Biochemist: The target is the copper chaperone CopZ from Aquamicrobium aerolatum: MEISLNIEGMTCGGCKAAVERILLAQPGISMASVDLANGSAIVTAGTGTAPQTVADALTAAGYTARVQN

The starting antibody Fv, numbered sequentially along each chain, is: VH: QVQLVQSGGEVKKPGASVKVSCKASGYTFTDAETSWVRQAPGQGLEWMGWIEDDTSNKNYEQKFQGRVTMTTDTSTGTAYMELRSLTSDDTAVYYCARDDDDDDDDDSDFYFDVWGQGTTVTVSS VL: DIQLTQSPDSLAVSLGERATINCKSSQSLGGDDILAELIAWYQQKPGQPPKLLIYWKDDRASGVPDRFSGSGSGTDFTLTISSLQAEDVAVYYCQQLYGNDFTFGGGTKVDIK

Modelled complex:
Amino acid sequence: MEISLNIEGMTCGGCKAAVERILLAQPGISMASVDLANGSAIVTAGTGTAPQTVADALTAAGYTARVQN
Amino acid sequence: QVQLVQSGGEVKKPGASVKVSCKASGYTFTDAETSWVRQAPGQGLEWMGWIEDDTSNKNYEQKFQGRVTMTTDTSTGTAYMELRSLTSDDTAVYYCARDDDDDDDDDSDFYFDVWGQGTTVTVSS
Amino acid sequence: DIQLTQSPDSLAVSLGERATINCKSSQSLGGDDILAELIAWYQQKPGQPPKLLIYWKDDRASGVPDRFSGSGSGTDFTLTISSLQAEDVAVYYCQQLYGNDFTFGGGTKVDIK
Repeated sequence: MEISLNIEGMTCGGCKAAVERILLAQPGISMASVDLANGSAIVTAGTGTAPQTVADALTAAGYTARVQN
Repeated sequence: QVQLVQSGGEVKKPGASVKVSCKASGYTFTDAETSWVRQAPGQGLEWMGWIEDDTSNKNYEQKFQGRVTMTTDTSTGTAYMELRSLTSDDTAVYYCARDDDDDDDDDSDFYFDVWGQGTTVTVSS
Repeated sequence: DIQLTQSPDSLAVSLGERATINCKSSQSLGGDDILAELIAWYQQKPGQPPKLLIYWKDDRASGVPDRFSGSGSGTDFTLTISSLQAEDVAVYYCQQLYGNDFTFGGGTKVDIK
């Protein structure tokens, strides 16, 4: 399934790299596409992955994230 | 080859300001961020902030907010850090540091793999 | 606000023996390994700028020998030098990334016993 995220605090290329690293480290995530300009990401996840858990992982690293519908 | 060359050491009085330059060569300046890190004599490293070299987006550590200004000049490939209202606690070596990826992808390691030689700033009455 | 506490402050290790340096983050957010992913380690010799050794917890920087390794989980992170060499005498710093902010540990001085 595909999860869309809105991400605050991701304002530089290095910040994008950190967000990419965190997302790809999450269980069940196979792809991550991070959009620095729009402060957003799209991830491909297994059906057992809870979208809020992915957003919580970014927030735990200092990048406030919300699941976007 | 990637290099960061900083301006020379300075002696300042309390209340003055200092502006340290950091000239980059060997990579595309606008593909990186510049961080500034200082080290007081006999002490550890203290991160001060970063500036993204192409957009001038910046983030200052809270302790320095209001006293520091980081800027860049993309025409010369030079980053600057100005610290105002100096006290003796500001006596330190000031480093610039960058992540620099010489291959052509947009991958950046957001950690400091290239450092300038350091600029000694001494604040004494 | 994250603080990093390194231990020990100094360490003396016989040539060829293992040196272990610890770094602990003050932040505990319930994410077991998320902060550990965002750790780097630097080596600094007197009169020189720091040199990056390890980033993203356990990735070695270019040209760093295999004897350097990083590990960590939760808020506890470790730099290990598996067989100390004379050129490894230095101060070692951990660094945590949190959001857009970096924090350095206080440093650990490594000497030959």

Structural biologist: All the structures and binding effects we discuss are computed, not measured.

Biochemist: What happens with light-chain Asp59Arg, Tyr98Arg and Asn100Asp?

Structural biologist: Asp59 forms a salt bridge with target Arg21, Tyr98 lies against target Ala61 and Gly62, and Asn100 hydrogen-bonds to the target's Gly9 backbone. Predicted binding is much weaker, with no reliable placement. Facing Arg21 with another arginine may contribute through repulsion.

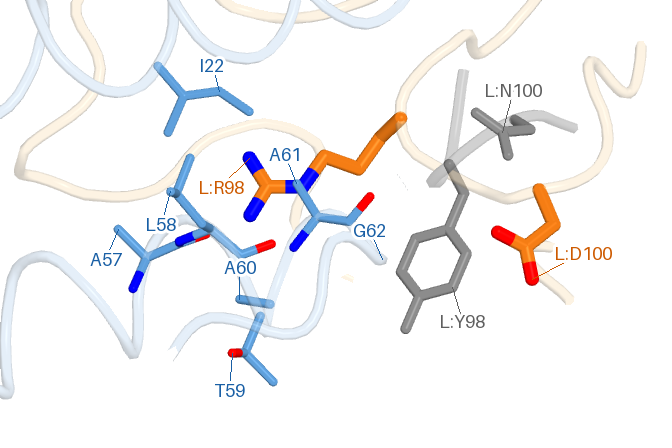
Light-chain Tyr98Arg and Asn100Asp overlaid on the earlier pose near target Ala61 and Gly62, with old side chains gray, new ones orange and target residues blue. The close-ups each come from a single predicted structure, whose polar contacts are dashed; the text follows the consensus of the predictions, so the two can differ.

Biochemist: And heavy-chain Phe110Gly with light-chain Ile34Phe and Trp56Asp?

Structural biologist: On the target, Phe110 covers Cys12, Gly14 and Cys15, Ile34 meets Ala57, and Trp56 spans Ala17, Ala18 and Arg21. This variant is far less likely to bind, by the model, and its position is uncertain. Removing two aromatic rings plausibly costs substantial packing.

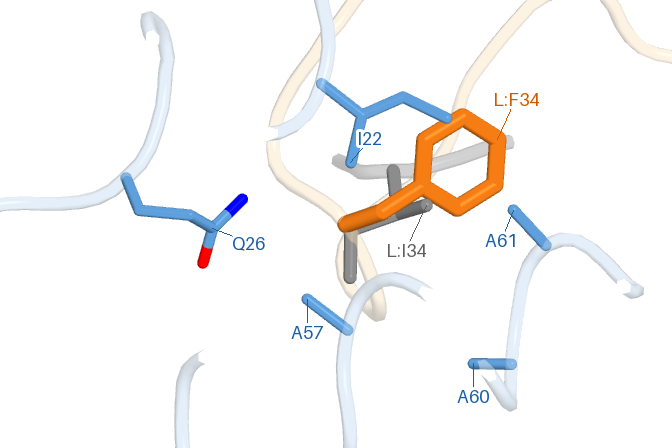
Light-chain Ile34Phe near target Ile22, Ala57 and Ala61.

Biochemist: What about heavy-chain Glu33Tyr and Phe110Ile with light-chain Glu37Gln?

Structural biologist: Besides Phe110's contacts, Glu33 touches target Cys12 and bonds to the Gly14 backbone, while Glu37 pairs with target Arg21. The combination is computed to be strongly unfavorable. No dependable complex emerges, perhaps because tyrosine crowds the cysteine loop or neutral glutamine forfeits the salt bridge.

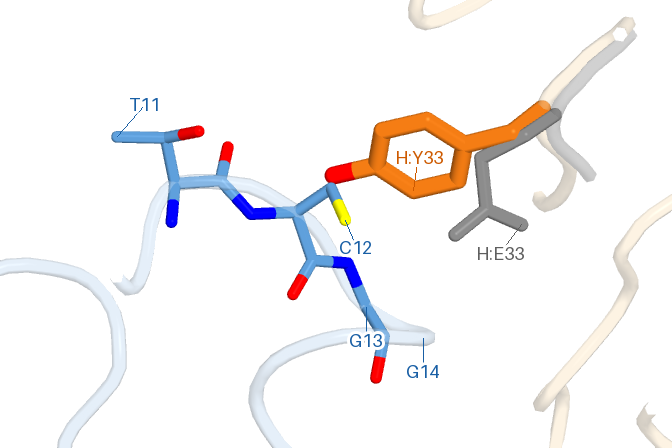
Heavy-chain Glu33Tyr overlaid on the earlier pose beside target Cys12 and Gly14.

Biochemist: Take light-chain Leu29Val, Ile34Arg and Asn100Thr.

Structural biologist: The original residues contact target Ala60, Ala57 and the Gly9 backbone, respectively. The variant is expected to be a much weaker binder. Its docking is unresolved, but arginine seems poorly suited to the nonpolar patch around Ala57.

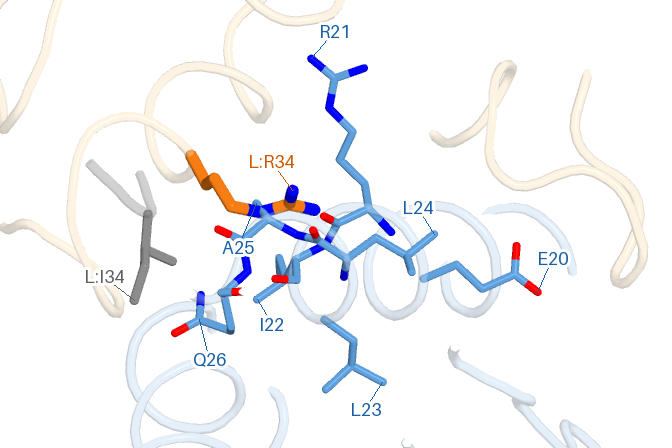
Light-chain Ile34Arg overlaid on the earlier pose near target Arg21, Ile22 and Gln26.

Biochemist: How do light-chain Leu97His, Gly99Ala and Asn100Arg fare?

Structural biologist: Leu97 grazes target Ala18 and Tyr63, Gly99's backbone bonds to target Ala61 and Tyr63, and Asn100 reaches target Gly9. They are predicted to be very damaging, leaving no trustworthy structure. Three changes in CDR-L3 could disturb its hydrogen-bonding geometry.

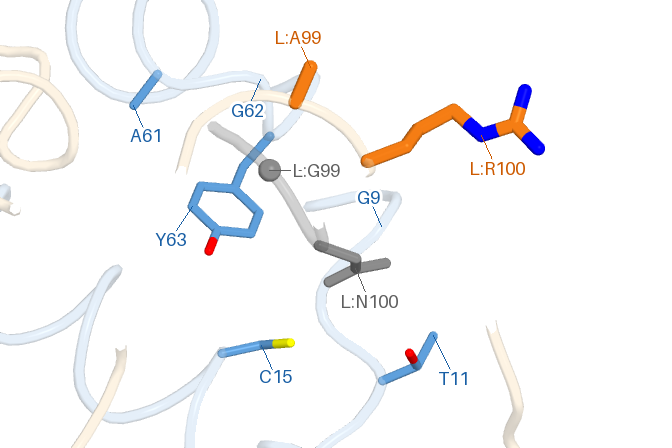
Light-chain Asn100Arg and Gly99Ala overlaid on the earlier pose near target Gly9, Ala61 and Tyr63.

Biochemist: Suppose light-chain Asn100Arg comes with heavy-chain Phe110Tyr.

Structural biologist: Those positions supply the bond to target Gly9 and the ring over the target's cysteines. Predicted binding is far weaker, and the model cannot settle on an arrangement. Arginine may be too long for asparagine's backbone contact, though the added hydroxyl could also matter.

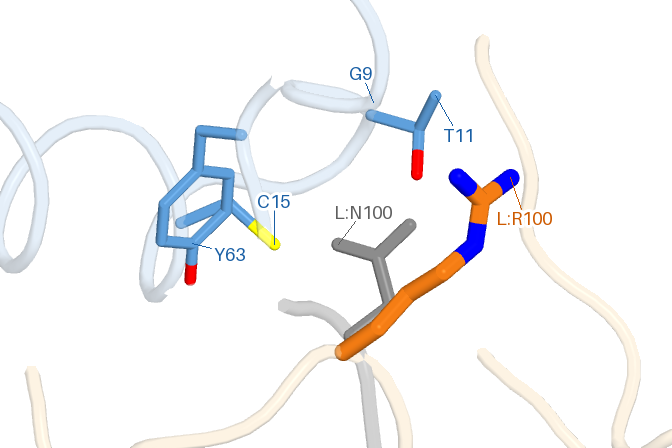
Light-chain Asn100Arg near target Gly9, Thr11 and Cys15.

Biochemist: What of heavy-chain Glu33Asp with light-chain Asn100Asp?

Structural biologist: The old side chains bond to the target backbone at Gly14 and Gly9, respectively. By the model, the pair is much less likely to bind. The interface is unresolved, but unlike asparagine, aspartate normally cannot donate a side-chain hydrogen bond, which may matter at position 100.

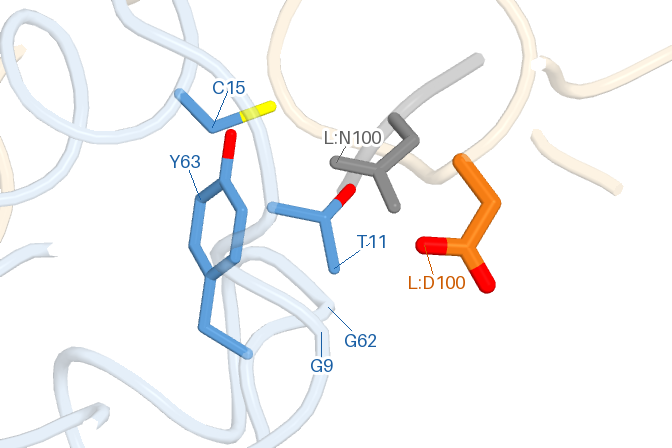
Light-chain Asn100Asp overlaid on the earlier pose near target Gly9 and Thr11.

Biochemist: Then light-chain Asp59Ser, Tyr98Trp and Gly99Arg?

Structural biologist: Asp59 pairs with target Arg21, while Tyr98 and Gly99 engage the target from Ala61 to Tyr63. This set is computed to be highly unfavorable, without a credible binding mode. A lost charge pair and extra bulk are both possible causes.

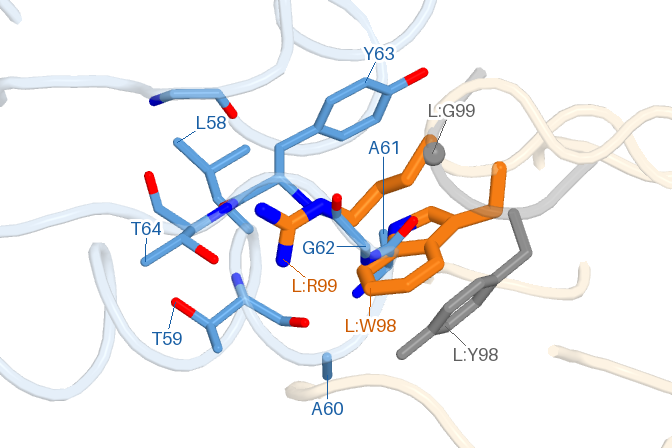
Light-chain Gly99Arg and Tyr98Trp overlaid on the earlier pose near target Ala61, Gly62 and Tyr63.

Biochemist: And light-chain Asp58Gly with Tyr98Ser?

Structural biologist: Asp58 only brushes target Arg21, whereas Tyr98 rests on target Ala61 and Gly62. A far weaker binder is expected, with no clear placement. Serine probably cannot replace a flat ring against these small residues, though the glycine could contribute.

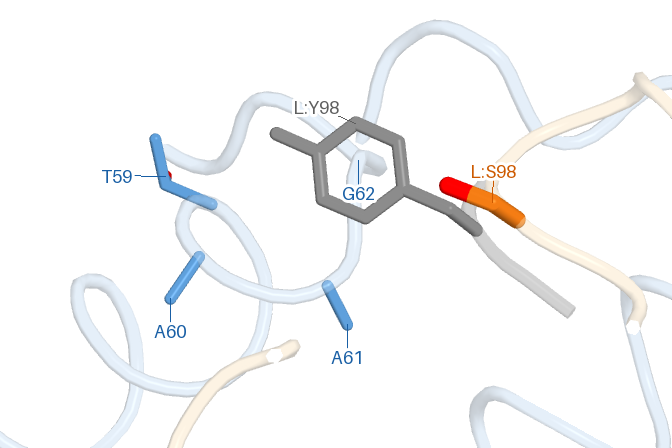
Light-chain Tyr98Ser beside target Ala61 and Gly62.

Biochemist: What happens with heavy-chain Asp109Tyr and light-chain Asp32Tyr and Ile34Val?

Structural biologist: Neither aspartate has a steady contact, and Ile34 touches target Ala57. Predicted binding is stronger, making this the current lead. Tyr32 lies against target Asp56 and Ala60 and hydrogen-bonds to Asp56. Val34 nestles among target Ile22, Ala57, Ala60 and Ala61, while Tyr109 skims target Ala17. The broader helix coverage plausibly outweighs light-chain Leu29 loosening from Ala60, but no single substitution can be credited.

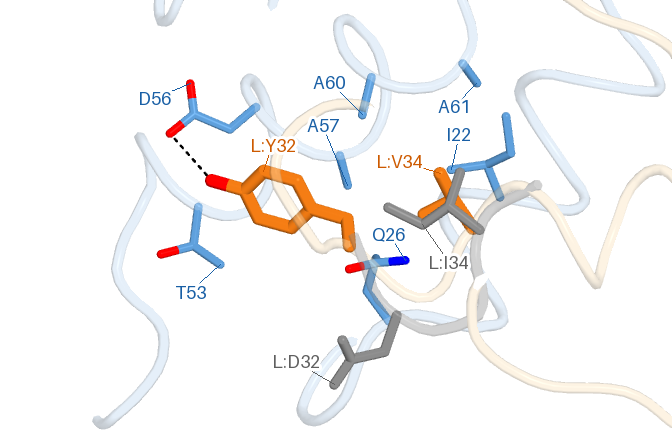
Light-chain Ile34Val and Asp32Tyr near target Ile22, Asp56, Ala57 and Ala60.

Biochemist: From there, what about heavy-chain Ser108Asn with light-chain Tyr32Arg and Leu35Ile?

Structural biologist: Ser108 and Leu35 lightly touch target Ala17 and Ala60, respectively, and Tyr32 holds target Asp56 and Ala60. The changes are predicted to be severely damaging. The light contacts persist, but Arg32 merely grazes target Gln26, Thr53 and Ala57, without pairing with Asp56. Light-chain Asn100 gains a bond to target Thr11, while light-chain Asp58 loses a salt bridge to target Arg21. Losing the ring's contacts probably matters.

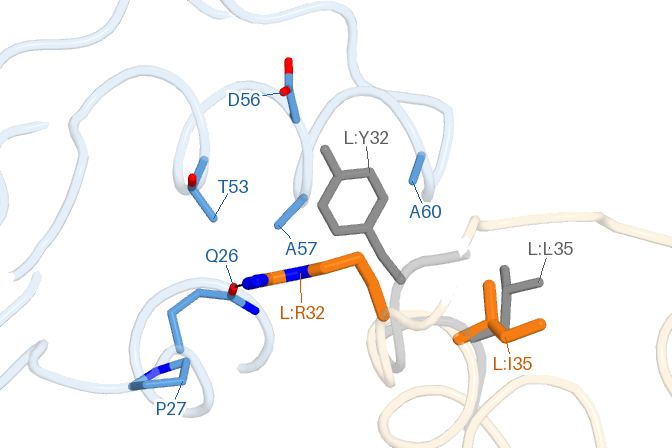
Light-chain Tyr32Arg and Leu35Ile near target Thr53, Asp56 and Ala60.

Biochemist: Consider light-chain Leu38Phe and Gly99Phe.

Structural biologist: Leu38 sits against target Ile22, and Gly99 makes its backbone bonds to target Ala61 and Tyr63. The model rates this variant far less likely to bind than the current lead and cannot place it reliably. Two rigid rings may overfill the interface.

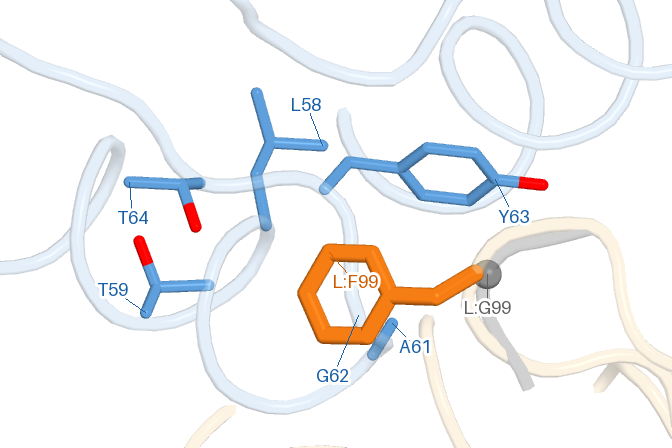
Light-chain Gly99Phe overlaid on the earlier pose near target Ala61, Tyr63 and Thr64.

Biochemist: How about light-chain Val34Met, Leu97Phe and Gly99Asp?

Structural biologist: Val34 fills the patch by target Ile22, Leu97 skims target Ala18 and Tyr63, and Gly99 bonds to target Ala61 and Tyr63. Predicted binding falls sharply, with no convincing complex. Every replacement is larger, so crowding is one possibility.

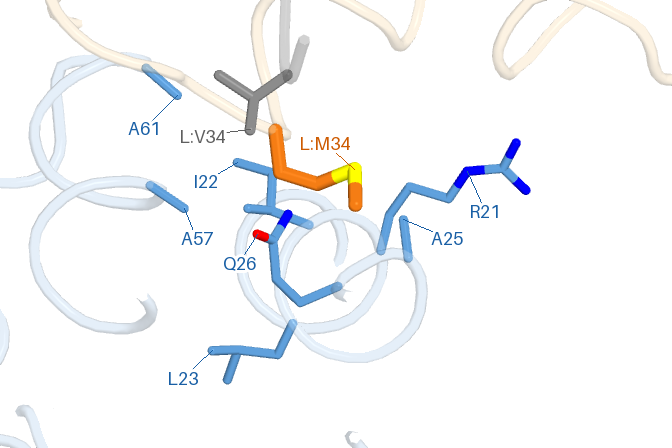
Light-chain Val34Met overlaid on the earlier pose near target Ile22, Ala57 and Ala61.

Biochemist: And heavy-chain Tyr109Thr with light-chain Leu29Tyr and Gly99Arg?

Structural biologist: Tyr109 and Leu29 graze target Ala17 and Ala60, respectively, and Gly99 has those same backbone bonds. This is expected to be a weaker binder than the current lead. Thr109 has no steady contact, and heavy-chain Asn57 loses its bond to target Thr11, which may offset Tyr29 settling onto Ala60. Arg99 keeps both backbone bonds and contacts target Gly62, so those bonds do not require glycine.

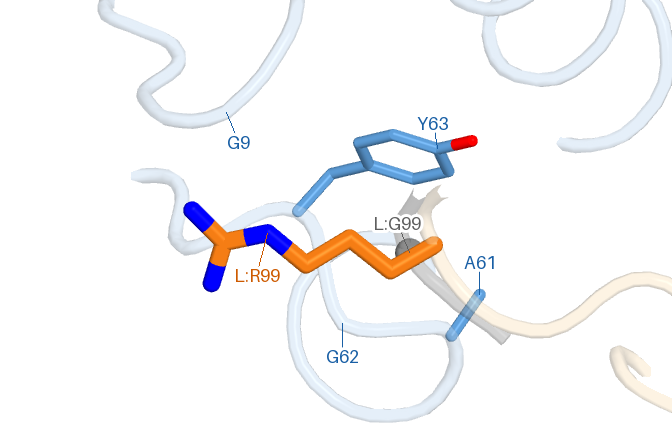
Light-chain Gly99Arg near target Ala61, Gly62 and Tyr63.

Biochemist: What do heavy-chain Phe110Leu and light-chain Leu29Asp do?

Structural biologist: Phe110 covers target Cys12, Gly14 and Cys15, while Leu29 just reaches target Ala60. Together they are computed to be favorable, and the variant becomes the current lead. Leu110 only brushes target Gly14 and Ala18, and Asp29 stays marginal. A hydrogen bond to target Thr11 is gained by light-chain Asn100 and another lost by heavy-chain Asn57. These contacts do not readily explain the improvement.

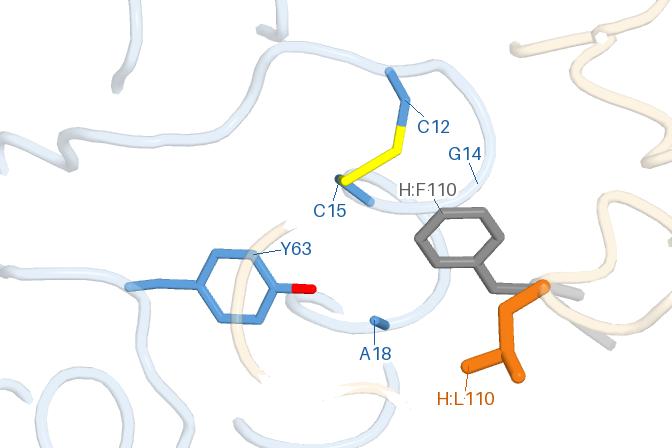
Heavy-chain Phe110Leu near target Cys12, Gly14, Cys15 and Ala18.

Biochemist: What about heavy-chain Glu33Asp and Glu52Asn with light-chain Tyr98Phe?

Structural biologist: Both glutamates now bond to the target's Gly13 backbone, Glu33 also touches target Cys12, and Tyr98 covers target Ala61 and Gly62. The set is predicted to be advantageous and becomes the current lead. Asp33 keeps the Gly13 bond, Asn52 has no steady contact, and Phe98 preserves the ring contacts. Heavy-chain Tyr109 gains packing against target Gly14, and light-chain Asn100 a bond to the target's Cys12 backbone, suggesting that the loop seats better. Glu33Asp is thus acceptable here, which casts suspicion on its earlier partner, light-chain Asn100Asp.

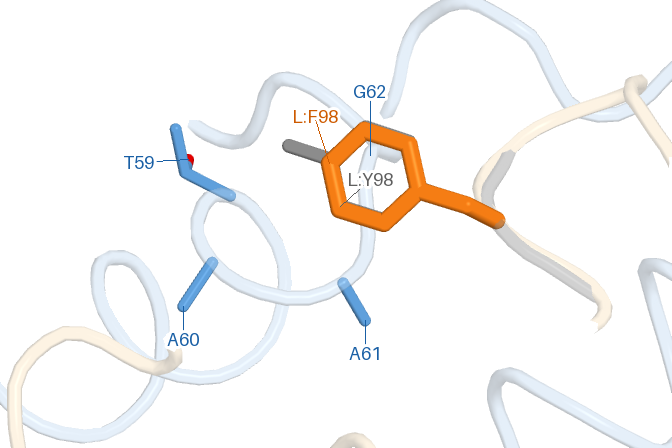
Light-chain Tyr98Phe beside target Ala61 and Gly62.

Biochemist: And light-chain Lys57Gly with Leu97His?

Structural biologist: Lys57 has no steady contact, and Leu97 lightly touches target Cys12, Gly14, Ala18 and Tyr63. Predicted binding is weaker, so the current lead stands. Gly57 makes no steady contact either, and His97 hydrogen-bonds to Tyr63. However, heavy-chain Tyr109 loses packing against target Gly14, as do light-chain Tyr32 and Leu38 against target Ala60 and Ala18. One new bond apparently cannot repay those losses.

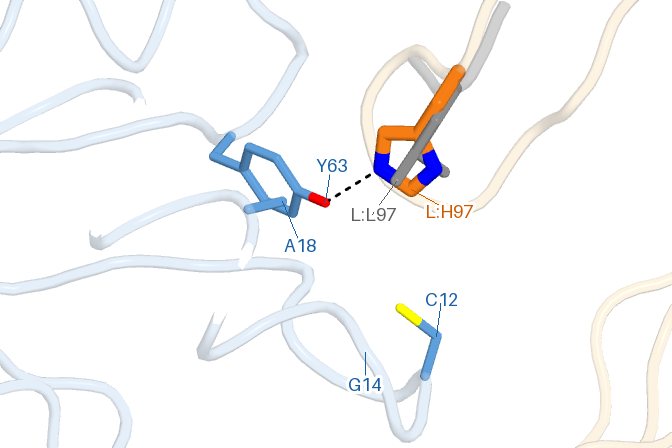
Light-chain Leu97His near target Cys12, Ala18 and Tyr63.

Biochemist: Which design comes out best overall?

Structural biologist: The one carrying heavy-chain Glu33Asp, Glu52Asn, Asp109Tyr and Phe110Leu with light-chain Leu29Asp, Asp32Tyr, Ile34Val and Tyr98Phe. It is expected to be a far stronger binder than the start, and its interface is modelled with confidence: VH: QVQLVQSGGEVKKPGASVKVSCKASGYTFTDADTSWVRQAPGQGLEWMGWINDDTSNKNYEQKFQGRVTMTTDTSTGTAYMELRSLTSDDTAVYYCARDDDDDDDDDSYLYFDVWGQGTTVTVSS VL: DIQLTQSPDSLAVSLGERATINCKSSQSDGGYDVLAELIAWYQQKPGQPPKLLIYWKDDRASGVPDRFSGSGSGTDFTLTISSLQAEDVAVYYCQQLFGNDFTFGGGTKVDIK

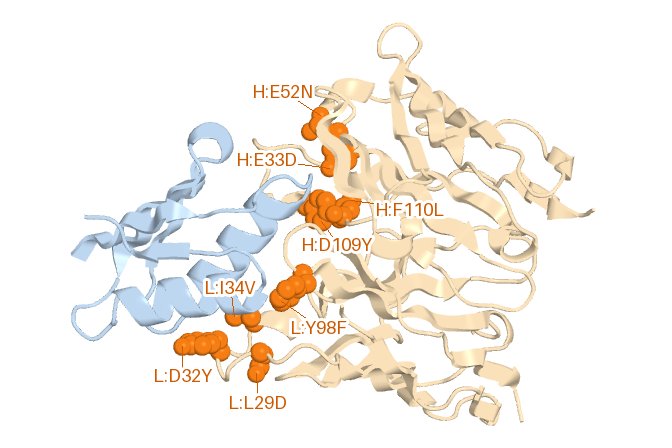
The whole final complex, with the target pale blue, the binder pale orange and side chains differing from the start as orange spheres.

Biochemist: So what does this target want from a binder?

Structural biologist: The predictions favor close nonpolar packing on its helices. Light-chain Val34 and Leu38 provide aliphatic side chains around target Ile22 and the nearby alanines, and Tyr32 adds a ring that also hydrogen-bonds to target Asp56. Target Arg21 suits an acid and an aromatic, light-chain Glu37 and Trp56. Target Ala61 and Gly62 suit tyrosine or phenylalanine at light-chain 98, with the neighboring Gly99 backbone bonding to Ala61 and Tyr63.

At the target's cysteine loop, the predictions favor short polar side chains that reach its backbone, light-chain Asn100 and heavy-chain Asp33, flanked by the rings of heavy-chain Trp50 and Tyr109. Leucine serves at heavy-chain 110.

They argue against replacing light-chain Asn100 or Gly99, enlarging light-chain 34 or 38, trading the rings at light-chain 32, 56 or 98 for polar or charged side chains, and removing acids near target Arg21. Since every variant combines substitutions, each of these preferences remains an inference.